Our binder covered a surface where a helix lies beside a beta sheet, on a bacterial RNA-binding protein. The helix offered small and nonpolar side chains, with lysine and arginine toward one end, while the strands mixed aromatic, aliphatic and charged groups.

The target sequence: MTSENYLSQTRELAGVPVNVTSYKIGDRFYCHVSSVDPGATIARVEAASSAAAETLALGKAAARLSGKRG

The starting binder, a nanobody: QVQLVESGGGLVQPGGSLRLSCAASGSNIGLNLHGWYRQAPGKQRELVAHITGNGFKTYADSVKGRFTISRDNAKNTVYLQMNSLKPEDTAVYYCNEERVSNLFGDGVDDTVYGSWGQGTQVTVSS

I number residues sequentially along each chain, without an antibody scheme. The nanobody's CDR1 and CDR2 loops met the helix, and CDR3 reached across to the strands. All structures and effects were computed by comparing predicted interfaces; none was measured. A script applied each set of edits to the best design so far, which I call the baseline.

## Design 1

We began in CDR3 with Glu98Tyr+Leu103Lys+Asp109Phe. Glu98 and Leu103 only grazed the target. Asp109 rested on target Val45, shared a backbone hydrogen bond with Glu46 and formed a salt bridge with Lys60.

Against the baseline, this trio likely lost on binding. The model could not place the binder reliably. Removing the salt bridge may have hurt, but the edits cannot be separated.

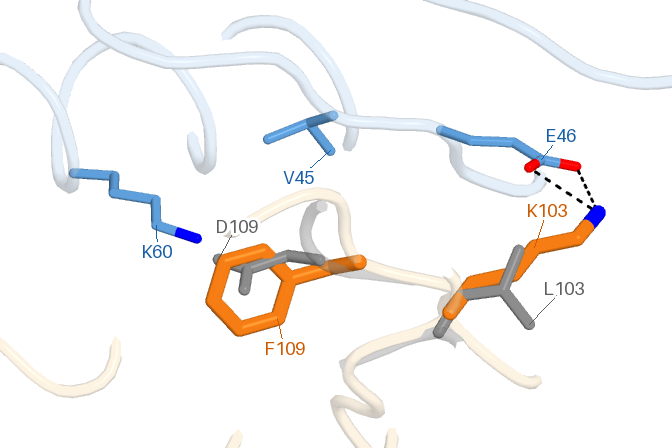
Asp109Phe and Leu103Lys near target Val45, Glu46 and Lys60, with old side chains gray, new ones orange and target residues blue. Throughout, dashed lines are the polar contacts of just the one model drawn; the description keeps to bonds found in a majority of the models.

## Design 2

Next came Leu33Thr+Thr52Ile+Asp106Ala. Leu33 touched target Ala52 and Leu56, Thr52 touched target Thr55 and Leu56, and Asp106 paired with target Arg44.

Our model estimated that these edits diminished binding. No dependable structure emerged, so lost nonpolar contact and lost charge pairing remained only possibilities.

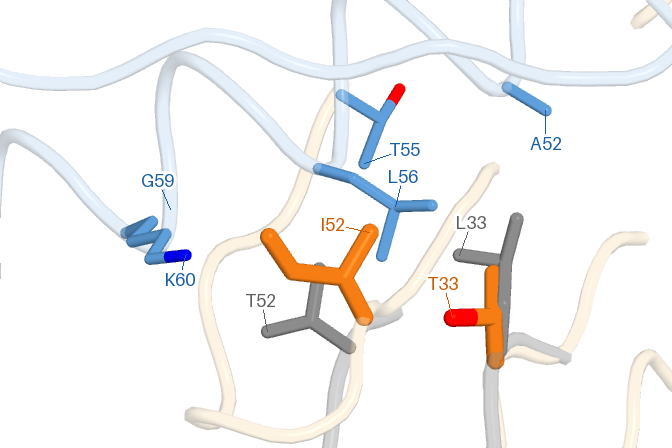
Thr52Ile and Leu33Thr, overlaid on the baseline pose near target Ala52, Thr55 and Leu56.

## Design 3

Gly107Leu replaced a CDR3 glycine whose backbone hydrogen-bonded to target Lys60.

The predicted binding verdict was unfavorable, and the binder's position became uncertain. Glycine permits backbone turns that other residues resist, so leucine may have strained or crowded the loop.

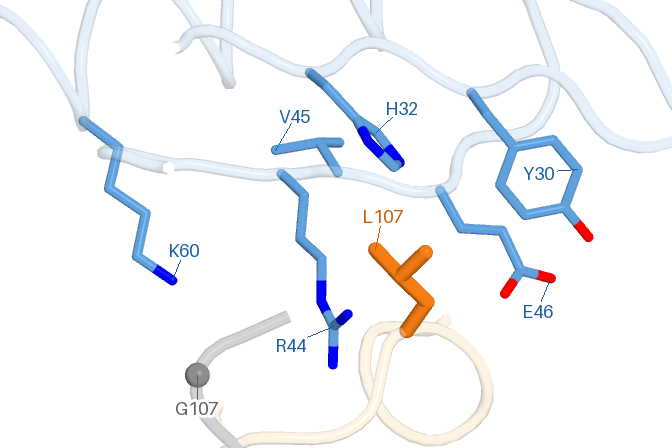
Gly107Leu, overlaid on the baseline pose near target Arg44, Glu46 and Lys60.

## Design 4

Thr58Gln changed a CDR2 residue that lay against target Thr55 and hydrogen-bonded to it.

My guess from the model is that this weakened binding. There was no trustworthy pose to inspect, but glutamine may have been too long for so close a contact.

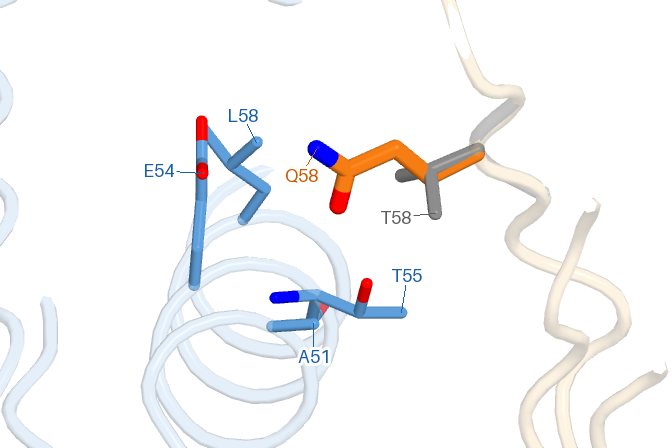
Thr58Gln, overlaid on the baseline pose near target Ala51, Glu54, Thr55 and Leu58.

## Design 5

Val108Phe+Asp110Val+Thr111Val altered CDR3 along the sheet. Val108 touched target Arg44 and Val45. Asp110 paired with target Arg28 and sat near Glu46. Thr111 touched target Ala47 and hydrogen-bonded to Arg28 and Ala48.

Against the baseline, this set likely won on binding, and it was carried forward. Phe108 spread over target Tyr30, Arg44, Val45 and Glu46, and Val110 also leaned on that glutamate. New backbone hydrogen bonds joined binder Val111 to target Glu46, and binder Asp109 to target Arg44. Broader packing, less repulsion and better strand pairing may all have contributed.

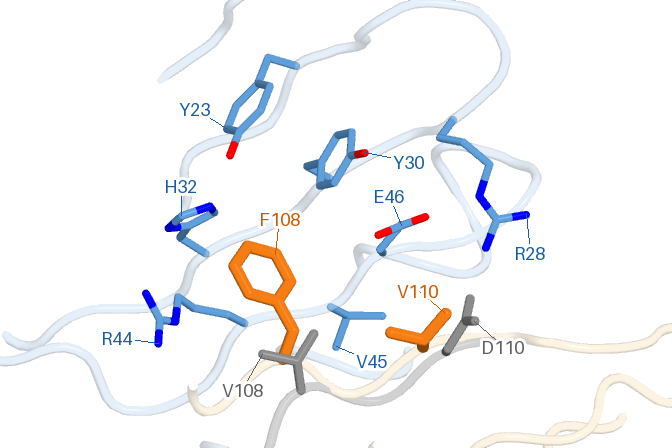
Val108Phe and Asp110Val beside target Arg28, Tyr30, Arg44 and Glu46.

## Design 6

Tyr113Asp changed a CDR3 residue with no lasting hold on the target.

The model estimated that it boosted binding, so it joined the baseline. The aspartate made no steady contact either, leaving the gain unexplained.

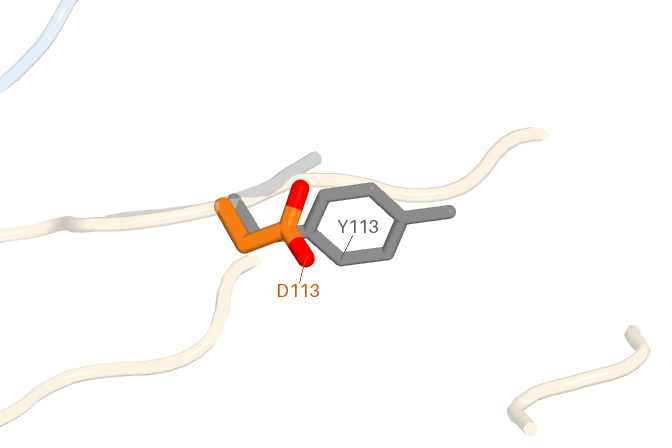
Tyr113Asp, with no target residue near enough to draw.

## Design 7

In Lys57Thr+Asn102Asp+Val110Asp, Lys57 of CDR2 had no regular partner, Asn102 brushed target Lys60, and Val110 rested on target Glu46.

Here the predicted verdict was strongly unfavorable, with no reliable pose. Restoring Asp110 may have revived repulsion from target Glu46, although the other edits could also have mattered.

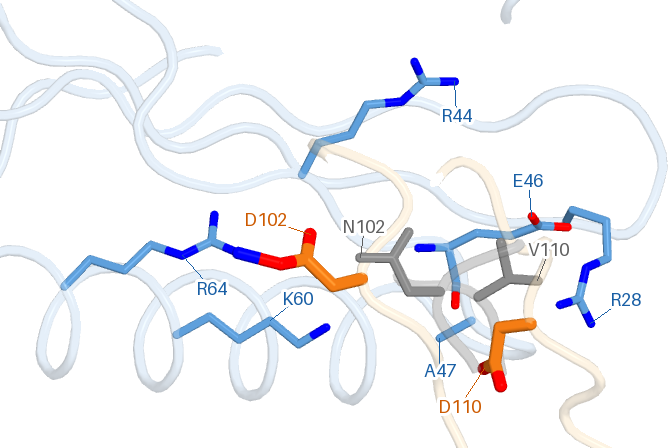
Val110Asp and Asn102Asp near target Arg28, Glu46, Lys60 and Arg64.

## Design 8

Thr52Ile now came alone, at the CDR2 position touching target Thr55 and Leu56.

I read the prediction as much weaker binding. Ile52 contacted target Leu56 and Gly59 but left Thr55, and binder Leu33 lost target Leu56. Binder His50 gained a hydrogen bond to target Thr55, apparently too little to compensate. The bulkier side chain probably shifted how the loops sat on the helix.

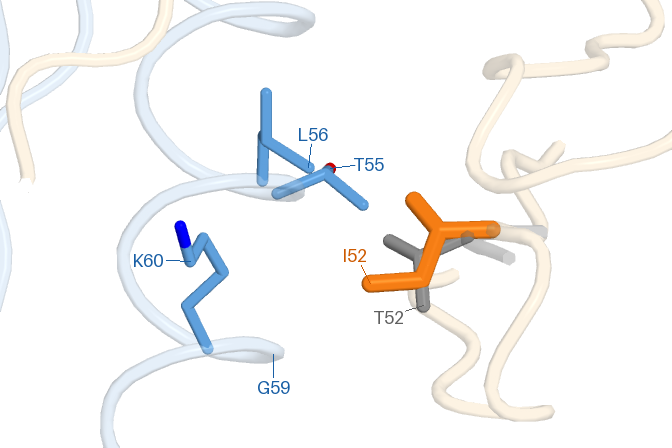
Thr52Ile beside target Thr55, Leu56, Gly59 and Lys60.

## Design 9

Then came Asn54Ser+Phe108Arg+Asp109Ala. Asn54 hydrogen-bonded to the backbone of target Gly59, and Phe108 covered target Tyr30, Arg44 and Val45. Asp109 paired with the target strand and formed the salt bridge to Lys60.

This design likely lost heavily to the baseline, and its placement was unresolved. Adding a positive charge and removing a negative one near target Arg44 and Lys60 was a plausible cause.

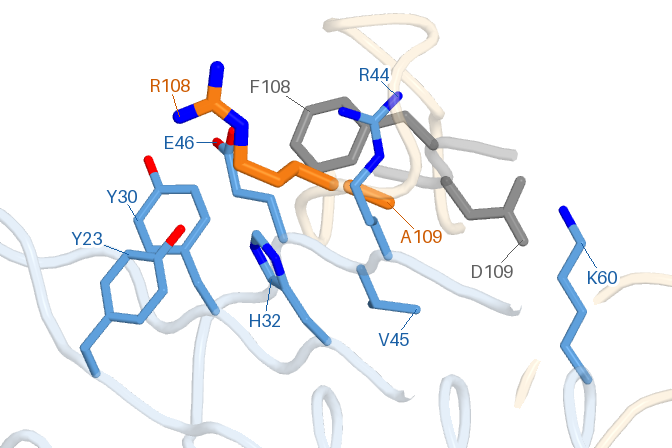
Asp109Ala and Phe108Arg, overlaid on the baseline pose near target Tyr30, Arg44 and Lys60.

## Design 10

Thr58Val swapped a hydroxyl for a methyl where the binder touched and hydrogen-bonded to target Thr55.

Our model estimated essentially unchanged binding, and the baseline stayed. Val58 still touched target Thr55, which gained a hydrogen bond from binder His50 and a contact with binder Leu33. Taken with the glutamine result, this suggested that compact shape mattered more than the hydroxyl.

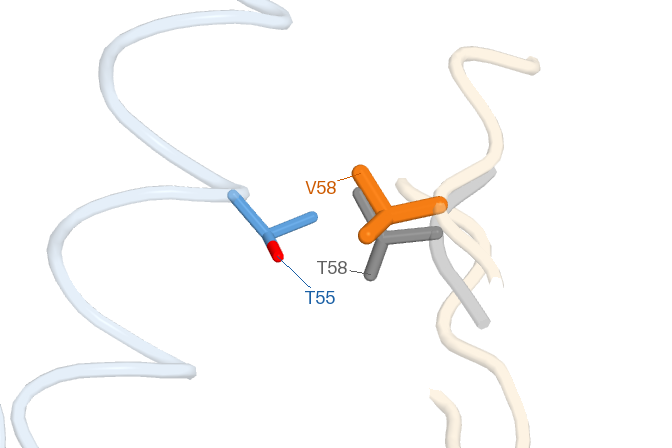
Thr58Val beside target Thr55.

## Design 11

Asp109Phe replaced the residue whose backbone paired with target Arg44 and Glu46 and whose side chain formed the Lys60 salt bridge.

The computed verdict on binding was strongly unfavorable. Phe109 kept the backbone bonds and still touched target Lys60, but the salt bridge vanished and binder Phe108 lost target Tyr30. I infer that contact alone could not substitute for the negative charge.

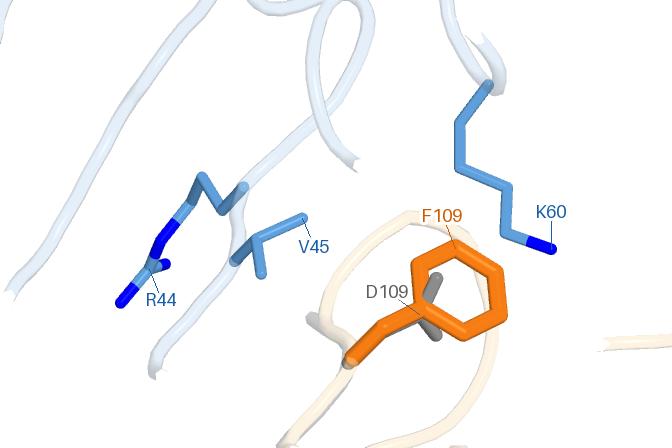
Asp109Phe beside target Arg44, Val45 and Lys60.

## Design 12

Leu33Asn+Asn54Ile+Phe108Met involved every CDR. Leu33 had touched target Ala52 and Leu56, Asn54 had bonded to target Gly59, and Phe108 had covered target Tyr30, Arg44 and Val45.

My guess, following the model, is that binding weakened greatly. No clear pose resulted. Each edit removed something distinct, a nonpolar side chain, a hydrogen bond donor or a ring, and any of these could have mattered.

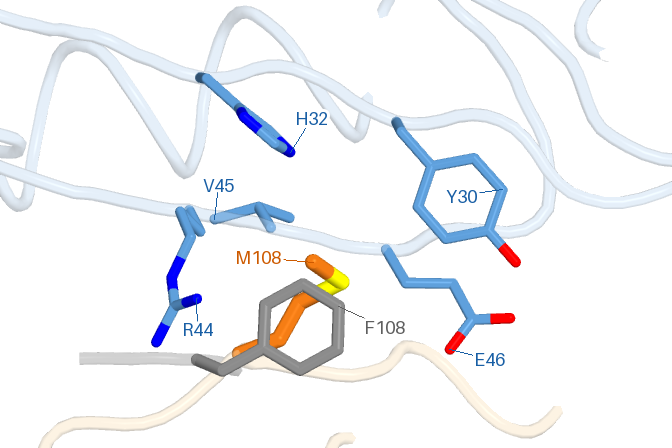
Phe108Met near target Tyr30, His32, Arg44 and Val45.

## Design 13

Val111Met changed a residue that sat on target Ala47 while its backbone bonded to target Arg28 and Glu46.

Against the baseline, it likely lost by a wide margin, and the model settled on no convincing arrangement. Valine and the original threonine are short, beta-branched residues that favor strands; the longer methionine may have disrupted that pairing.

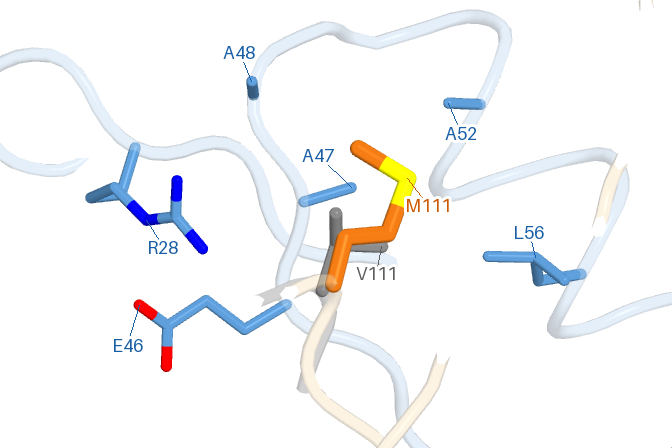
Val111Met near target Arg28, Glu46 and Ala47.

## Design 14

Leu103Asp changed a CDR3 residue that had no persistent target contact.

The model estimated stronger binding, and the edit was carried forward. The backbone of Asp103 hydrogen-bonded to target Lys60, and that of binder Phe104 to target Arg64. A negative charge may have drawn the loop toward this positive end of the helix, although no new salt bridge appeared.

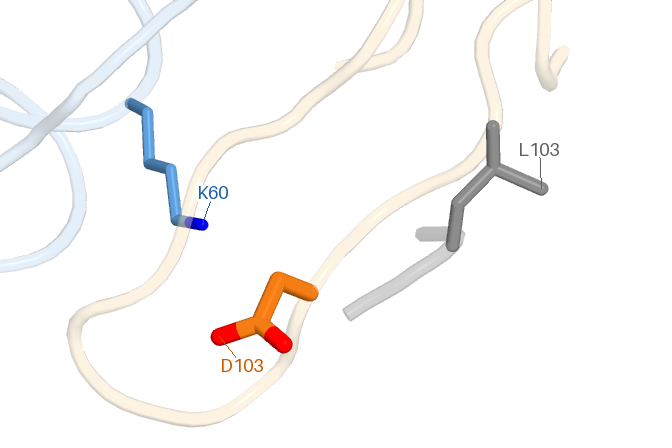
Leu103Asp near target Lys60, with the old binder overlaid on the new pose.

## Design 15

Thr58Val returned on the updated baseline, where Thr58 still touched and hydrogen-bonded to target Thr55.

The predicted verdict was neutral, so threonine stayed. Valine again kept the contact while binder His50 supplied a hydrogen bond to target Thr55, perhaps compensating for the missing hydroxyl.

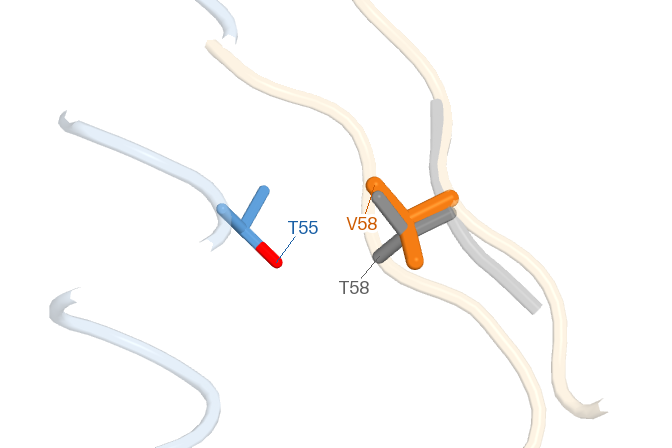
Thr58Val next to target Thr55.

## Design 16

In Thr52Ile+Thr58Val+Phe104Arg, both threonines touched target Thr55, Thr52 also met target Leu56, and the Phe104 backbone bonded to target Arg64.

I expect from the model that binding was far weaker. Arg104 gained a salt bridge to target Glu46, but the backbone bonds from binder positions 103 to 105 to the helix disappeared. Ile52 again shifted toward target Gly59, and binder Leu33 lost target Leu56. Either disturbance could have outweighed the new bridge.

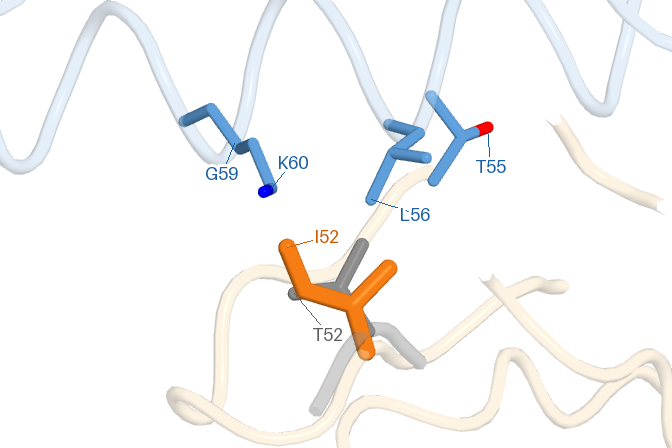
Thr52Ile near target Thr55, Leu56, Gly59 and Lys60.

## Design 17

Thr52Ile+Thr58Val+Arg99Lys changed the same helix-facing threonines, plus a CDR3 arginine without a stable target partner.

It likely fell far behind the baseline on binding. Lys99 found no partner either, Ile52 repeated its shift, and binder Leu33, Asp103 and Phe104 lost helix contacts. I suspect isoleucine, given its result alone in Design 8.

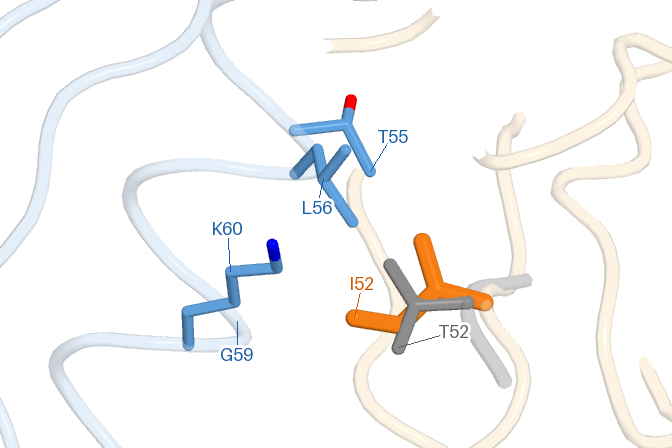
Thr52Ile with target Thr55, Leu56, Gly59 and Lys60.

## Design 18

Asp103Asn+Phe104Trp+Gly105Arg rewrote the stretch whose backbone bonded to target Lys60 and Arg64.

Our model estimated that this diminished binding. None of the new residues held a steady contact. A more positive, less flexible loop may have suited this basic patch poorly.

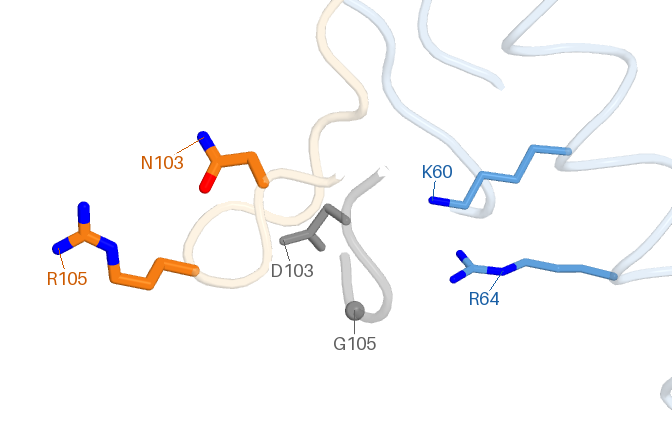
Asp103Asn and Gly105Arg near target Lys60 and Arg64.

## Design 19

Asn28Ile changed a CDR1 residue with no consistent target contact.

The computed verdict was neutral, and the edit was not kept. Isoleucine also stayed out of the interface, which probably explains the tie.

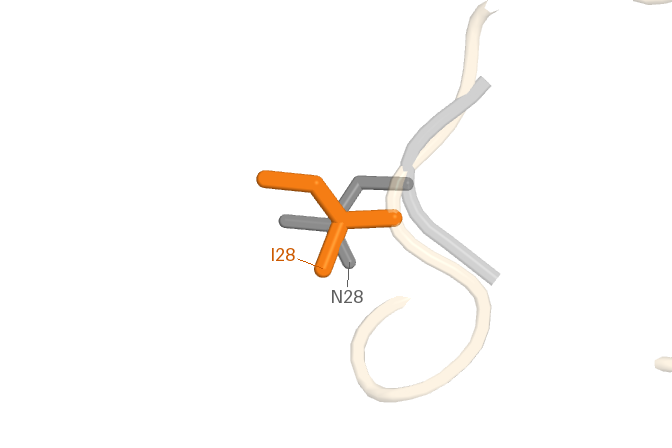
Asn28Ile, with no target residue within drawing range.

## What the predictions favored

The best overall was Design 14, carrying Leu103Asp+Val108Phe+Asp110Val+Thr111Val+Tyr113Asp. Its interface was confidently modelled, and its predicted binding was far better than at the start.

Its sequence: QVQLVESGGGLVQPGGSLRLSCAASGSNIGLNLHGWYRQAPGKQRELVAHITGNGFKTYADSVKGRFTISRDNAKNTVYLQMNSLKPEDTAVYYCNEERVSNDFGDGFDVVVDGSWGQGTQVTVSS

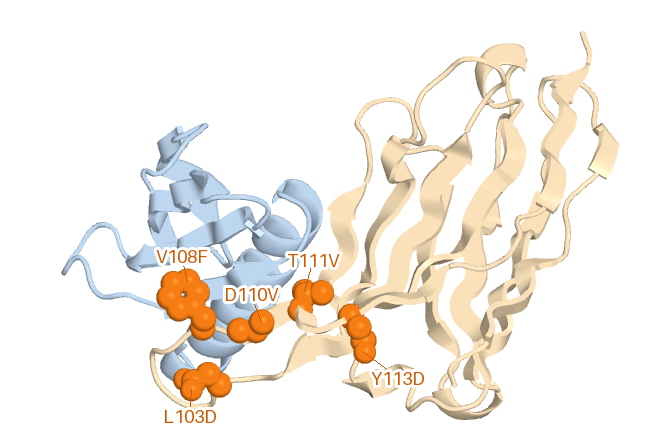
The whole final complex, with the target pale blue, the binder pale orange and side chains that differ from the start as orange spheres.

Along the target's sheet, the predictions favored a CDR3 that paired backbone to backbone with Arg44 and Glu46. That stretch carried an aromatic ring at binder position 108, aspartate at 109 facing target Lys60, and compact nonpolar residues at 110 and 111. The ring and the valines arrived together, so they share the credit.

On the helix, the favored binder kept nonpolar Leu33 and Phe56 and the hydrogen bond from Asn54, though none was tested alone. Threonine was preferred to isoleucine at 52, while either threonine or valine served at 58. Aspartate was favored at 103, near the helix's basic end, and at 113 for reasons the contacts did not reveal.

The predictions argued against added bulk at binder positions 52, 58, 107 and 111, and against giving up the charge at 109. More tentatively, since those edits came in groups, they discouraged new positive charges in the part of CDR3 facing target Arg44, Lys60 and Arg64.